Fitting a nanobody to an IraD/Gp25-like protein

At the end of a helix in the IraD/Gp25-like domain-containing protein from Eubacteriales sits a tyrosine, the second of an adjacent pair, offering a binder a broad aromatic ring to lean on. The starting nanobody meets it with both its CDR1 and CDR2 loops.

The target sequence, possibly one domain of the full protein: MLDVDVTVSDSRFKEHEANTLKQNIIFFCTTPKGSLPQMRGYGLDFTILDEPFSTLRMKATVDIISGVRDYYGVQINDIKVTADENGKTKIKIII

The starting nanobody: EVQLVESGGGVVQPGGSLRLSCVASRITFPIFIMAWYRQTPGNQRDWLATIPYGGKTDYADSVKGRFTVSRDNAKNTVYLQMNSLRPEDTALYYCRDNDRGYWGQGTLVTVSS

Here is the predicted structure of the unmutated complex.
């Protein structure tokens, strides 16, 4: 179970465009890879959630950066993967 | 409203090639996912290929290796290059805006000797 927060601070995006991009990136991060039959590489490999957190953080970071580039053509400025007090993975993305 | 217009259909012999175009107009947000489908009479539309804005394509197994989808984002245009065409490729070919669900009018491809 992932908590994904996306901030679009890139001034090239109007407010409507920023909101759409935010929703798209959240959908990417919460969609299991392989679950979209017409876009089979879309989404996050959820098997990484079973790995130790240091491995999870590295693999999620790589998968999210590459997926956002590959599907939306957008460069992520900063990404932080943390765990909260309940052990829930939190992902903060800055565009 | 996004408007999608396909072109490039025609009659071609088996083994031949054809390139279809899909021009999108009235675009308010340029980052969108496009797909190609085809339809024969009495059947549902079959998915062929998907091309997101970033270019990570996916293909139906039946056309992988023969069909190539590409896009020119400056022209809001998506292409379907069809090689090694077979009589069973005869169909009405559609592009679709997968984000909003809009369809083009279709362009007819006929593969016969």
């Amino acid at each position: 179970m992932l908590d994904v927060d996306v901030t679009v601070s890139d001034s090239r995006f109007k407010e409507h465009e920023a909101n759409t991009l935010k929703q798209n990136i959240i959908f990417f991060c919460t969609t299991p890879k392989g679950s979209l039959p017409q876009m089979r590489g879309y989404g996050l490999d959820f098997t990484i959630l079973d790995e130790p957190f240091s491995t999870l953080r590295m693999k999620a970071t790589v998968d999210i950066i590459s997926g956002v580039r590959d599907y939306y053509g957008v460069q992520i400025n900063d990404i932080k993967v943390t765990a909260d007090e309940n052990g829930k993975t939190k992902i903060k993305i800055i565009i | 409203e996004v408007q999608l217009v396909e072109s490039g259909g025609g009659v071609v012999q088996p083994g031949g090639s054809l390139r279809l175009s899909c021009v999108a107009s009235r675009i308010t947000f340029p980052i969108f996912i496009m797909a190609w489908y085809r339809q024969t009479p009495g059947n549902q539309r079959d998915w062929l290929a998907t091309i997101p804005y970033g270019g990570k394509t996916d293909y139906a197994d039946s056309v992988k290796g023969r069909f190539t989808v590409s896009r020119d984002n400056a022209k809001n245009t998506v292409y379907l290059q069809m090689n090694s065409l077979r009589p069973e490729d005869t169909a009405l070919y559609y592009c679709r805006d997968n984000d909003r669900g809009y369809w083009g009018q279709g362009t007819l491809v006929t593969v016969s000797s």

That tyrosine is the target's Tyr72. The site also takes in its neighbors Asp70 and Tyr71, a helix bearing Glu17 and Thr20, and a loop bearing Gln38, Met39 and Arg40. Numbering runs sequentially along each chain and follows no antibody scheme. All structures and binding outcomes here are computed, and none has been measured. Each mutant is made from the baseline, the best design so far, and compared with it.

The first mutant changes the binder's phenylalanine 29 to glutamate and asparagine 98 to aspartate. Phe29, in CDR1, rests on the target's Glu17 and Thr20, while Asn98, in CDR3, only grazes Gln38. Should these changes be adopted, the target is predicted to be held more weakly. Glu29 hydrogen bonds to the target's His16 and Thr20, but the ring's packing is gone. Putting an acid near Glu17 may also cost something, though neither change can be blamed alone.

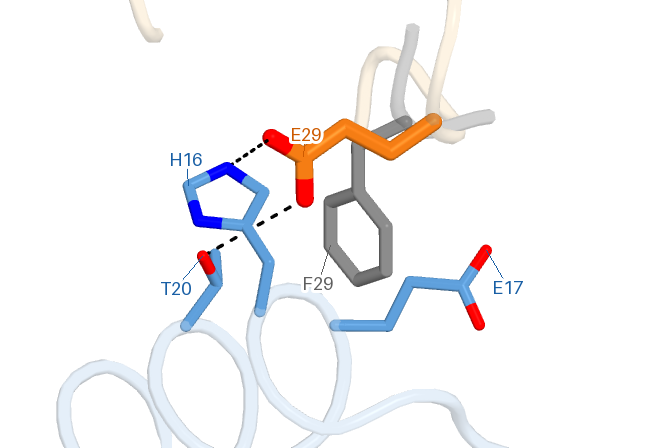
Phenylalanine 29 to glutamate beside the target's His16, Glu17 and Thr20, with the old side chain gray, the new one orange and target residues blue. The close-ups each come from a single predicted structure, whose polar contacts are dashed; the discussion ignores those that don't recur across predictions.

The next mutant takes the same ring, lying against Glu17 and Thr20, and changes phenylalanine 29 to tyrosine. In terms of predicted binding, this makes the nanobody inferior to the baseline. Tyr29 keeps both contacts, reaches the target's His16 and hydrogen bonds to Thr20, so its contacts do not explain the loss.

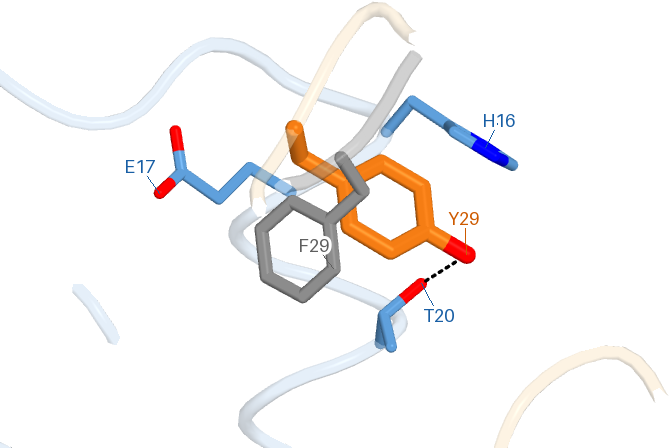
Phenylalanine 29 to tyrosine, with the target's His16, Glu17 and Thr20.

Phenylalanine 29 to tyrosine now comes with glycine 54 to tyrosine. Gly54, in CDR2, merely skims the target from Arg69 to Gly73. As a result of the pair, predicted affinity increases, and both changes enter the baseline. Tyr54 lies against the target's Arg69, Asp70 and Gly73 and forms a backbone hydrogen bond with Asp70, while Tyr29 shifts to the target's Phe13. Since Tyr29 alone hurts, the gain probably depends on Tyr54 covering surface that glycine leaves bare.

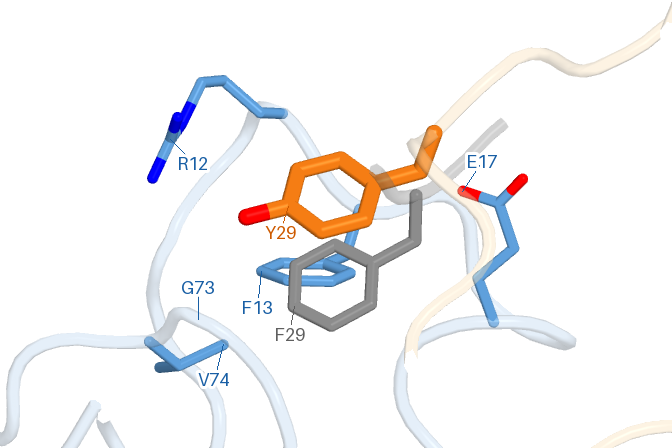
Phenylalanine 29 to tyrosine, with the old binder laid onto the new pose, near the target's Arg12, Phe13 and Glu17.

Next door, tyrosine 53 changes to leucine. Tyr53 leans on the target's Tyr72 and Gly73, and its backbone hydrogen bonds to those of Asp70 and Tyr71. Should leucine be adopted, the target is expected to be held far more weakly. Leu53 keeps only the Tyr72 contact, and the binder's Tyr54 slips off Arg69. A flat ring may seat this loop better than a branched side chain does.

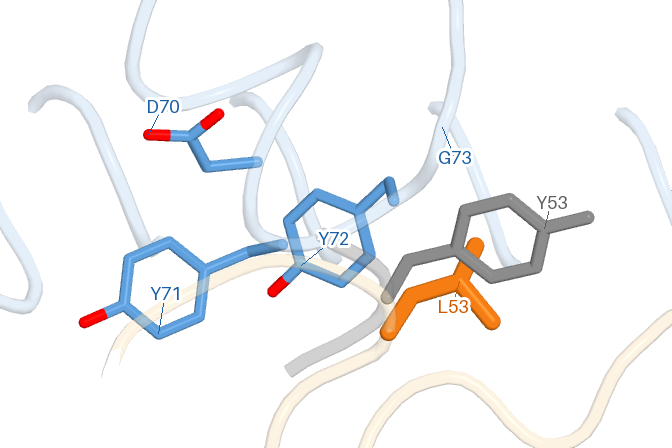
Tyrosine 53 to leucine, with the target's Asp70 through Gly73.

Another CDR2 mutant changes proline 52 to alanine, at a spot where the proline ring presses on the target's Tyr71. In modelled binding, this makes the nanobody far inferior to the baseline. No reliable bound arrangement emerges, so there are no new contacts to read. Proline restricts the backbone and plausibly holds the loop in a shape that fits.

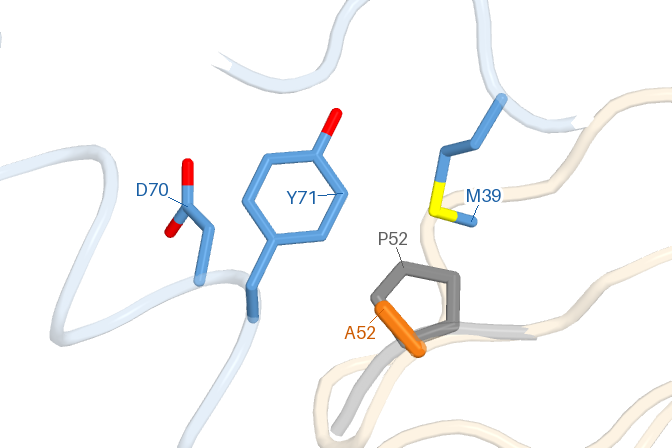
Proline 52 to alanine, with the target's Met39, Asp70 and Tyr71.

Isoleucine 33 to leucine is paired with aspartate 99 to valine. Ile33, in CDR1, nestles among the target's Met39, Tyr71 and Tyr72, while Asp99, in CDR3, brushes Asn24 and Tyr72. With these changes, computed affinity decreases sharply. Val99 gains contact with Tyr72, but Leu33 loses Tyr71, and the binder's Gly55 loses its backbone bond to Asp70. This hydrophobic patch may prefer isoleucine's shape, although valine could equally be responsible.

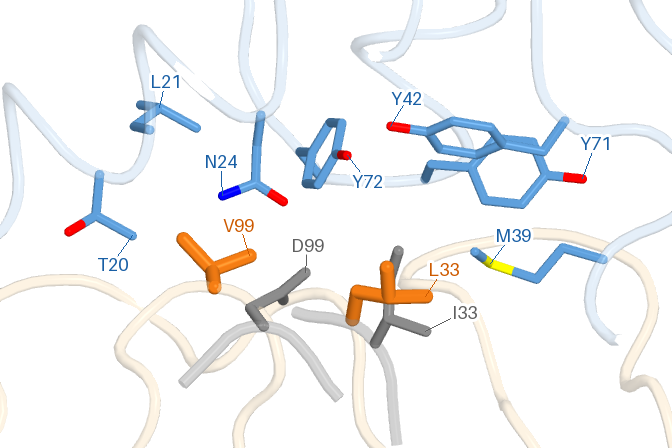
Isoleucine 33 to leucine and aspartate 99 to valine, with the target's Asn24, Met39, Tyr71 and Tyr72.

Back in CDR2, tyrosine 53 changes to lysine and tyrosine 54 to serine. Together the old rings cover the target's Arg69, Asp70, Tyr72 and Gly73. Should both changes be adopted, the predicted hold on the target will be much weaker. Lys53 still reaches Tyr72 and Gly73 but loses its backbone bond to Asp70, and Ser54 trades packing for hydrogen bonds to the backbone of Arg69 and Asp70. Polar contacts, which compete with water, seem a poor substitute for the two rings.

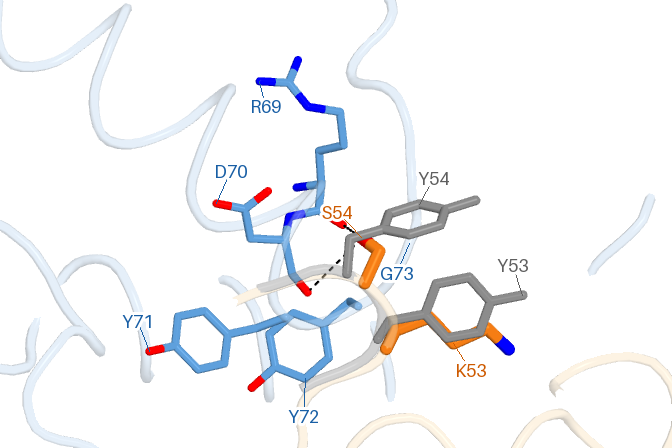
Tyrosine 53 to lysine and tyrosine 54 to serine, with the target's Arg69 through Gly73.

In CDR1, phenylalanine 32 changes to tyrosine. In the baseline, Phe32 sits against the target's Tyr72. For predicted binding, the change makes the nanobody superior to the baseline, and it is carried forward. Tyr32 keeps Tyr72, adds the target's Leu21 and hydrogen bonds to Glu17, which lets go of the binder's Thr28. Tyr29 moves back toward His16 and Thr20. The added hydroxyl probably lets one side chain satisfy both an acid and the hydrophobic surface beside it.

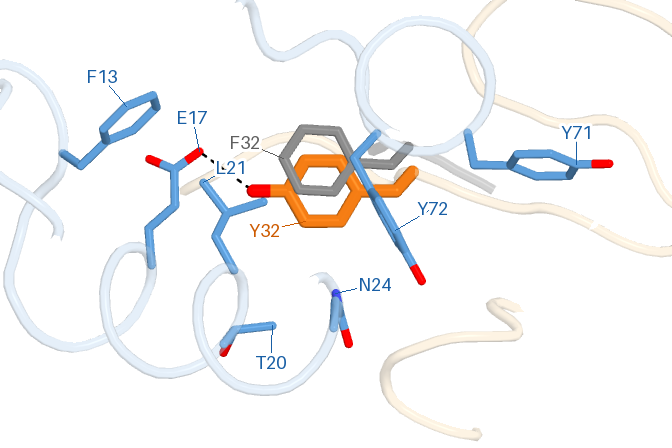
Phenylalanine 32 to tyrosine, with the target's Glu17, Leu21 and Tyr72.

In CDR3, asparagine 98 changes to threonine. Asn98 now has only a glancing contact with the target's Met39. As a result of the change, predicted affinity roughly holds, and the baseline keeps its asparagine. Thr98 makes no consistent contact with the target, suggesting that neither side chain contributes much.

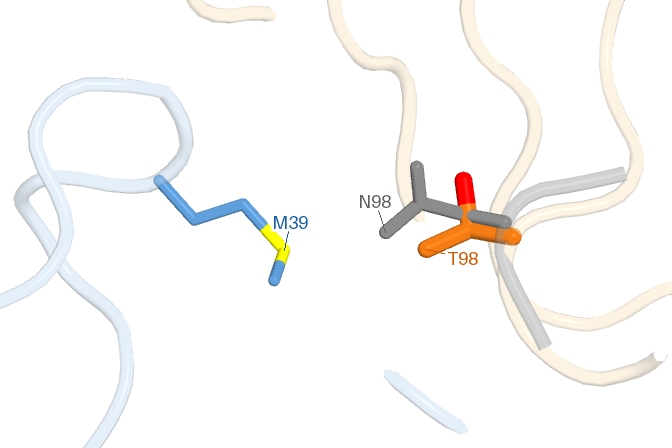
Asparagine 98 to threonine, with the target's Met39.

The next mutant combines tyrosine 54 to phenylalanine with aspartate 99 to alanine. Tyr54 covers the target's Arg69, Asp70 and Gly73, and Asp99 just reaches Asn24. Should these changes be adopted, the target is predicted to be held more tightly, so both join the baseline. Phe54 keeps the tyrosine's contacts, implying that the hydroxyl is dispensable, and the backbone of Ala99 hydrogen bonds to Asn24. Elsewhere, the binder's Ile33 gains the target's Tyr42, and Tyr29 returns to Phe13 and bonds to the backbone of Lys14. Shedding a charge may let CDR3 settle closer, but the two changes cannot be credited separately.

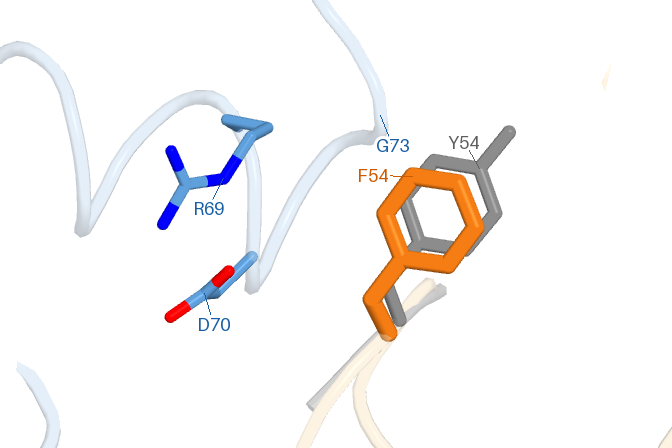
Tyrosine 54 to phenylalanine, with the target's Arg69, Asp70 and Gly73.

Tyrosine 32 to tryptophan follows, alongside proline 52 to isoleucine. Tyr32 bridges the target's Glu17, Leu21 and Tyr72, and Pro52 rests on Tyr71. In terms of computed binding, the pair makes the nanobody far inferior to the baseline. Trp32 bonds to the backbone of Tyr72 but abandons Glu17, while Ile52 touches Asp70 and Tyr71. The cost could lie in losing the Glu17 bond, proline's stiffness, or both.

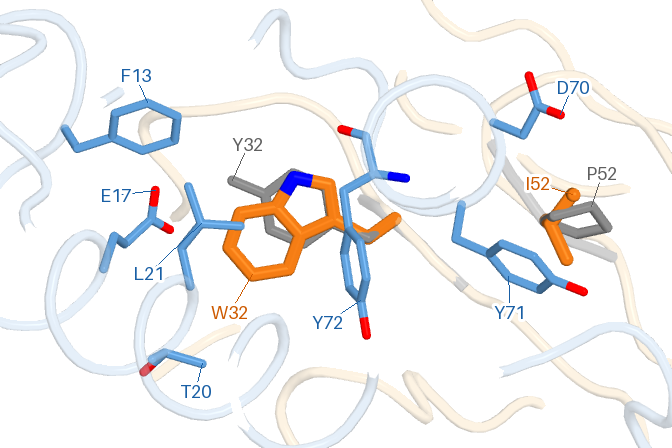
Tyrosine 32 to tryptophan and proline 52 to isoleucine, with the target's Glu17, Leu21 and Asp70 through Tyr72.

Aspartate 58 to glutamate comes with arginine 100 to serine. Asp58, in CDR2, lies along the target's Gln38 to Arg40 and forms a salt bridge with Arg40, while Arg100, in CDR3, forms one with Glu17. As a result of these changes, modelled affinity decreases steeply. Glu58 still bonds to the target loop's backbone, but both salt bridges disappear, and Ser100 finds no lasting partner. The lost charge pairs are the likely cause, though their shares are unknown.

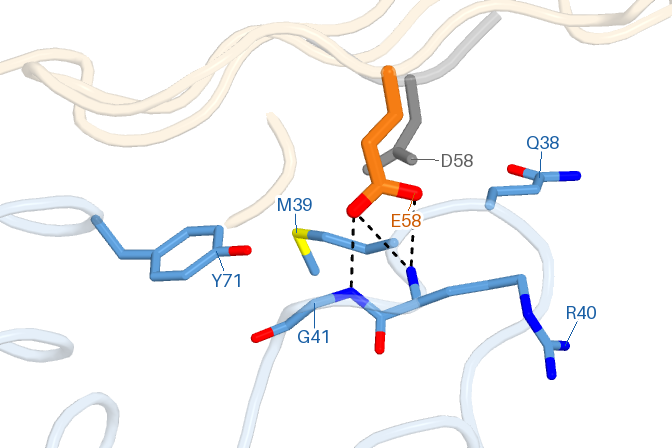
Aspartate 58 to glutamate, with the target's Gln38 through Gly41.

Tyrosine 53 to histidine alters the ring that lies on the target's Tyr72 and Gly73. Should it be adopted, the target is expected to be held more weakly. His53 keeps the same partners and backbone bonds, so the contacts offer no explanation. Its smaller, more polar ring may bury less hydrophobic surface.

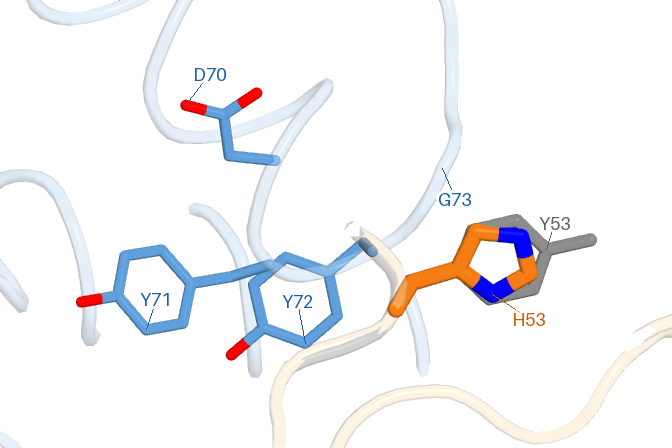
Tyrosine 53 to histidine, with the target's Asp70 through Gly73.

Proline 52 to asparagine is combined with alanine 99 to valine. Pro52 touches the target's Tyr71, and Ala99 bonds through its backbone to Asn24. For predicted binding, this leaves the nanobody far inferior to the baseline. The mutant cannot be placed on the target with confidence. Losing proline's rigidity would fit the earlier mutants at position 52, but valine at 99 has also appeared in a losing pair.

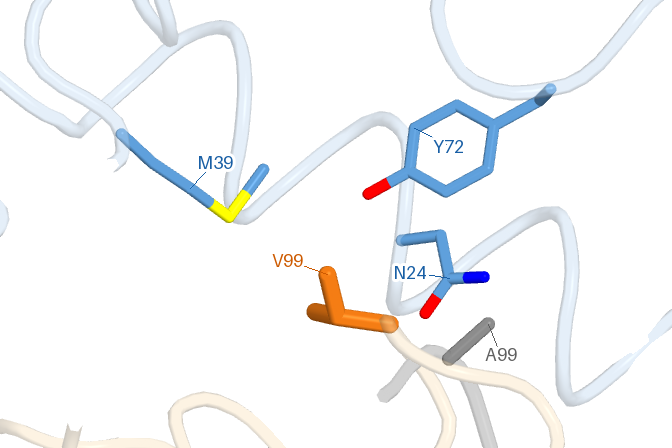
Alanine 99 to valine, with the target's Asn24, Met39 and Tyr72.

Tyrosine 53 to tryptophan puts a larger ring where the tyrosine meets the target's Tyr72 and Gly73. As a result, computed affinity decreases. Trp53 preserves the packing and backbone bonds, again leaving the loss unexplained. Both aromatic replacements cost less than leucine does, which suggests that a ring matters and that tyrosine's size fits best.

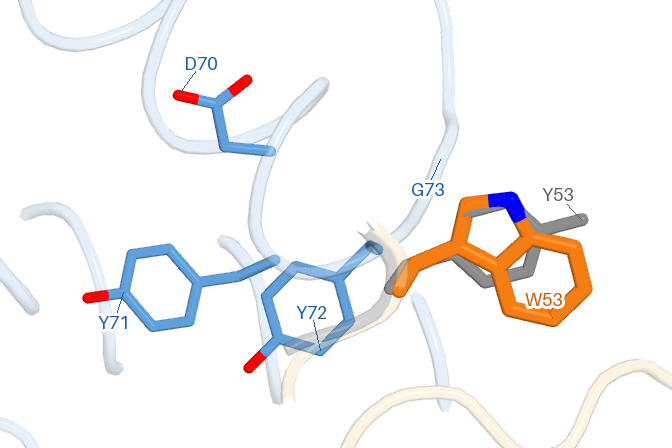
Tyrosine 53 to tryptophan, with the target's Asp70 through Gly73.

In CDR1, tyrosine 29 changes to arginine. Tyr29 lies against the target's Phe13 and Glu17 and bonds to the backbone of Lys14. Should arginine be adopted, the target is predicted to be held far more weakly. Arg29 keeps the packing but loses the Lys14 bond and comes close to the target's Arg12, while the binder's Tyr32 loses its bond to Glu17. Repulsion between the arginines probably compounds those losses.

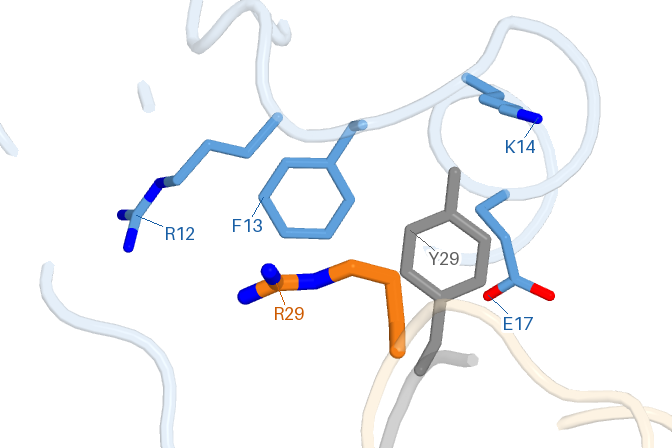
Tyrosine 29 to arginine, with the target's Arg12, Phe13, Lys14 and Glu17.

The best design overall carries phenylalanine 29 to tyrosine, phenylalanine 32 to tyrosine, glycine 54 to phenylalanine and aspartate 99 to alanine. It is predicted to bind far better than the start, with a confidently modelled interface.

Its sequence: EVQLVESGGGVVQPGGSLRLSCVASRITYPIYIMAWYRQTPGNQRDWLATIPYFGKTDYADSVKGRFTVSRDNAKNTVYLQMNSLRPEDTALYYCRDNARGYWGQGTLVTVSS

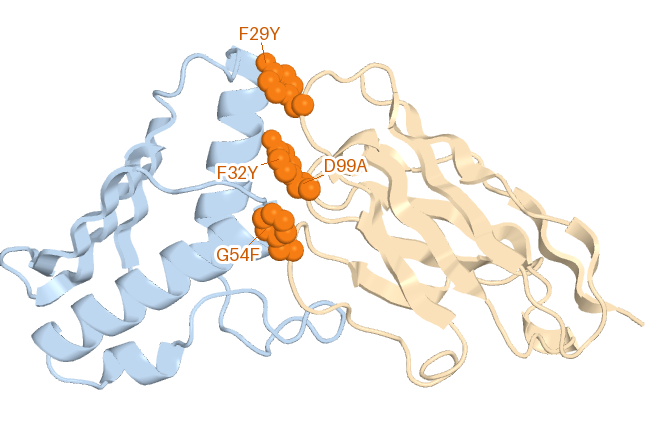
The whole final complex, with the target pale blue, the binder pale orange and the side chains that differ from the start as orange spheres.

The predictions favor a binder that wraps the helix end around the target's Tyr72 with rings and backbone hydrogen bonds. In CDR2, that means proline at 52, tyrosine at 53 and phenylalanine or tyrosine at 54. In CDR1, it means tyrosine at 32 to link the target's Tyr72 and Glu17, isoleucine at 33 against Met39 and the paired tyrosines, and an uncharged ring at 29, where tyrosine is favored only alongside a ring at 54. The binder's Asp58 and Arg100 supply salt bridges to the target's Arg40 and Glu17, and its Tyr37, Trp47 and Thr50, never varied, meet Gln38. A small alanine appears to suit 99, while 98 seems to contribute little. The predictions argue against replacing the proline, swapping the CDR2 rings for aliphatic or polar side chains, giving up the salt bridges together, or placing a positive charge beside the target's Arg12.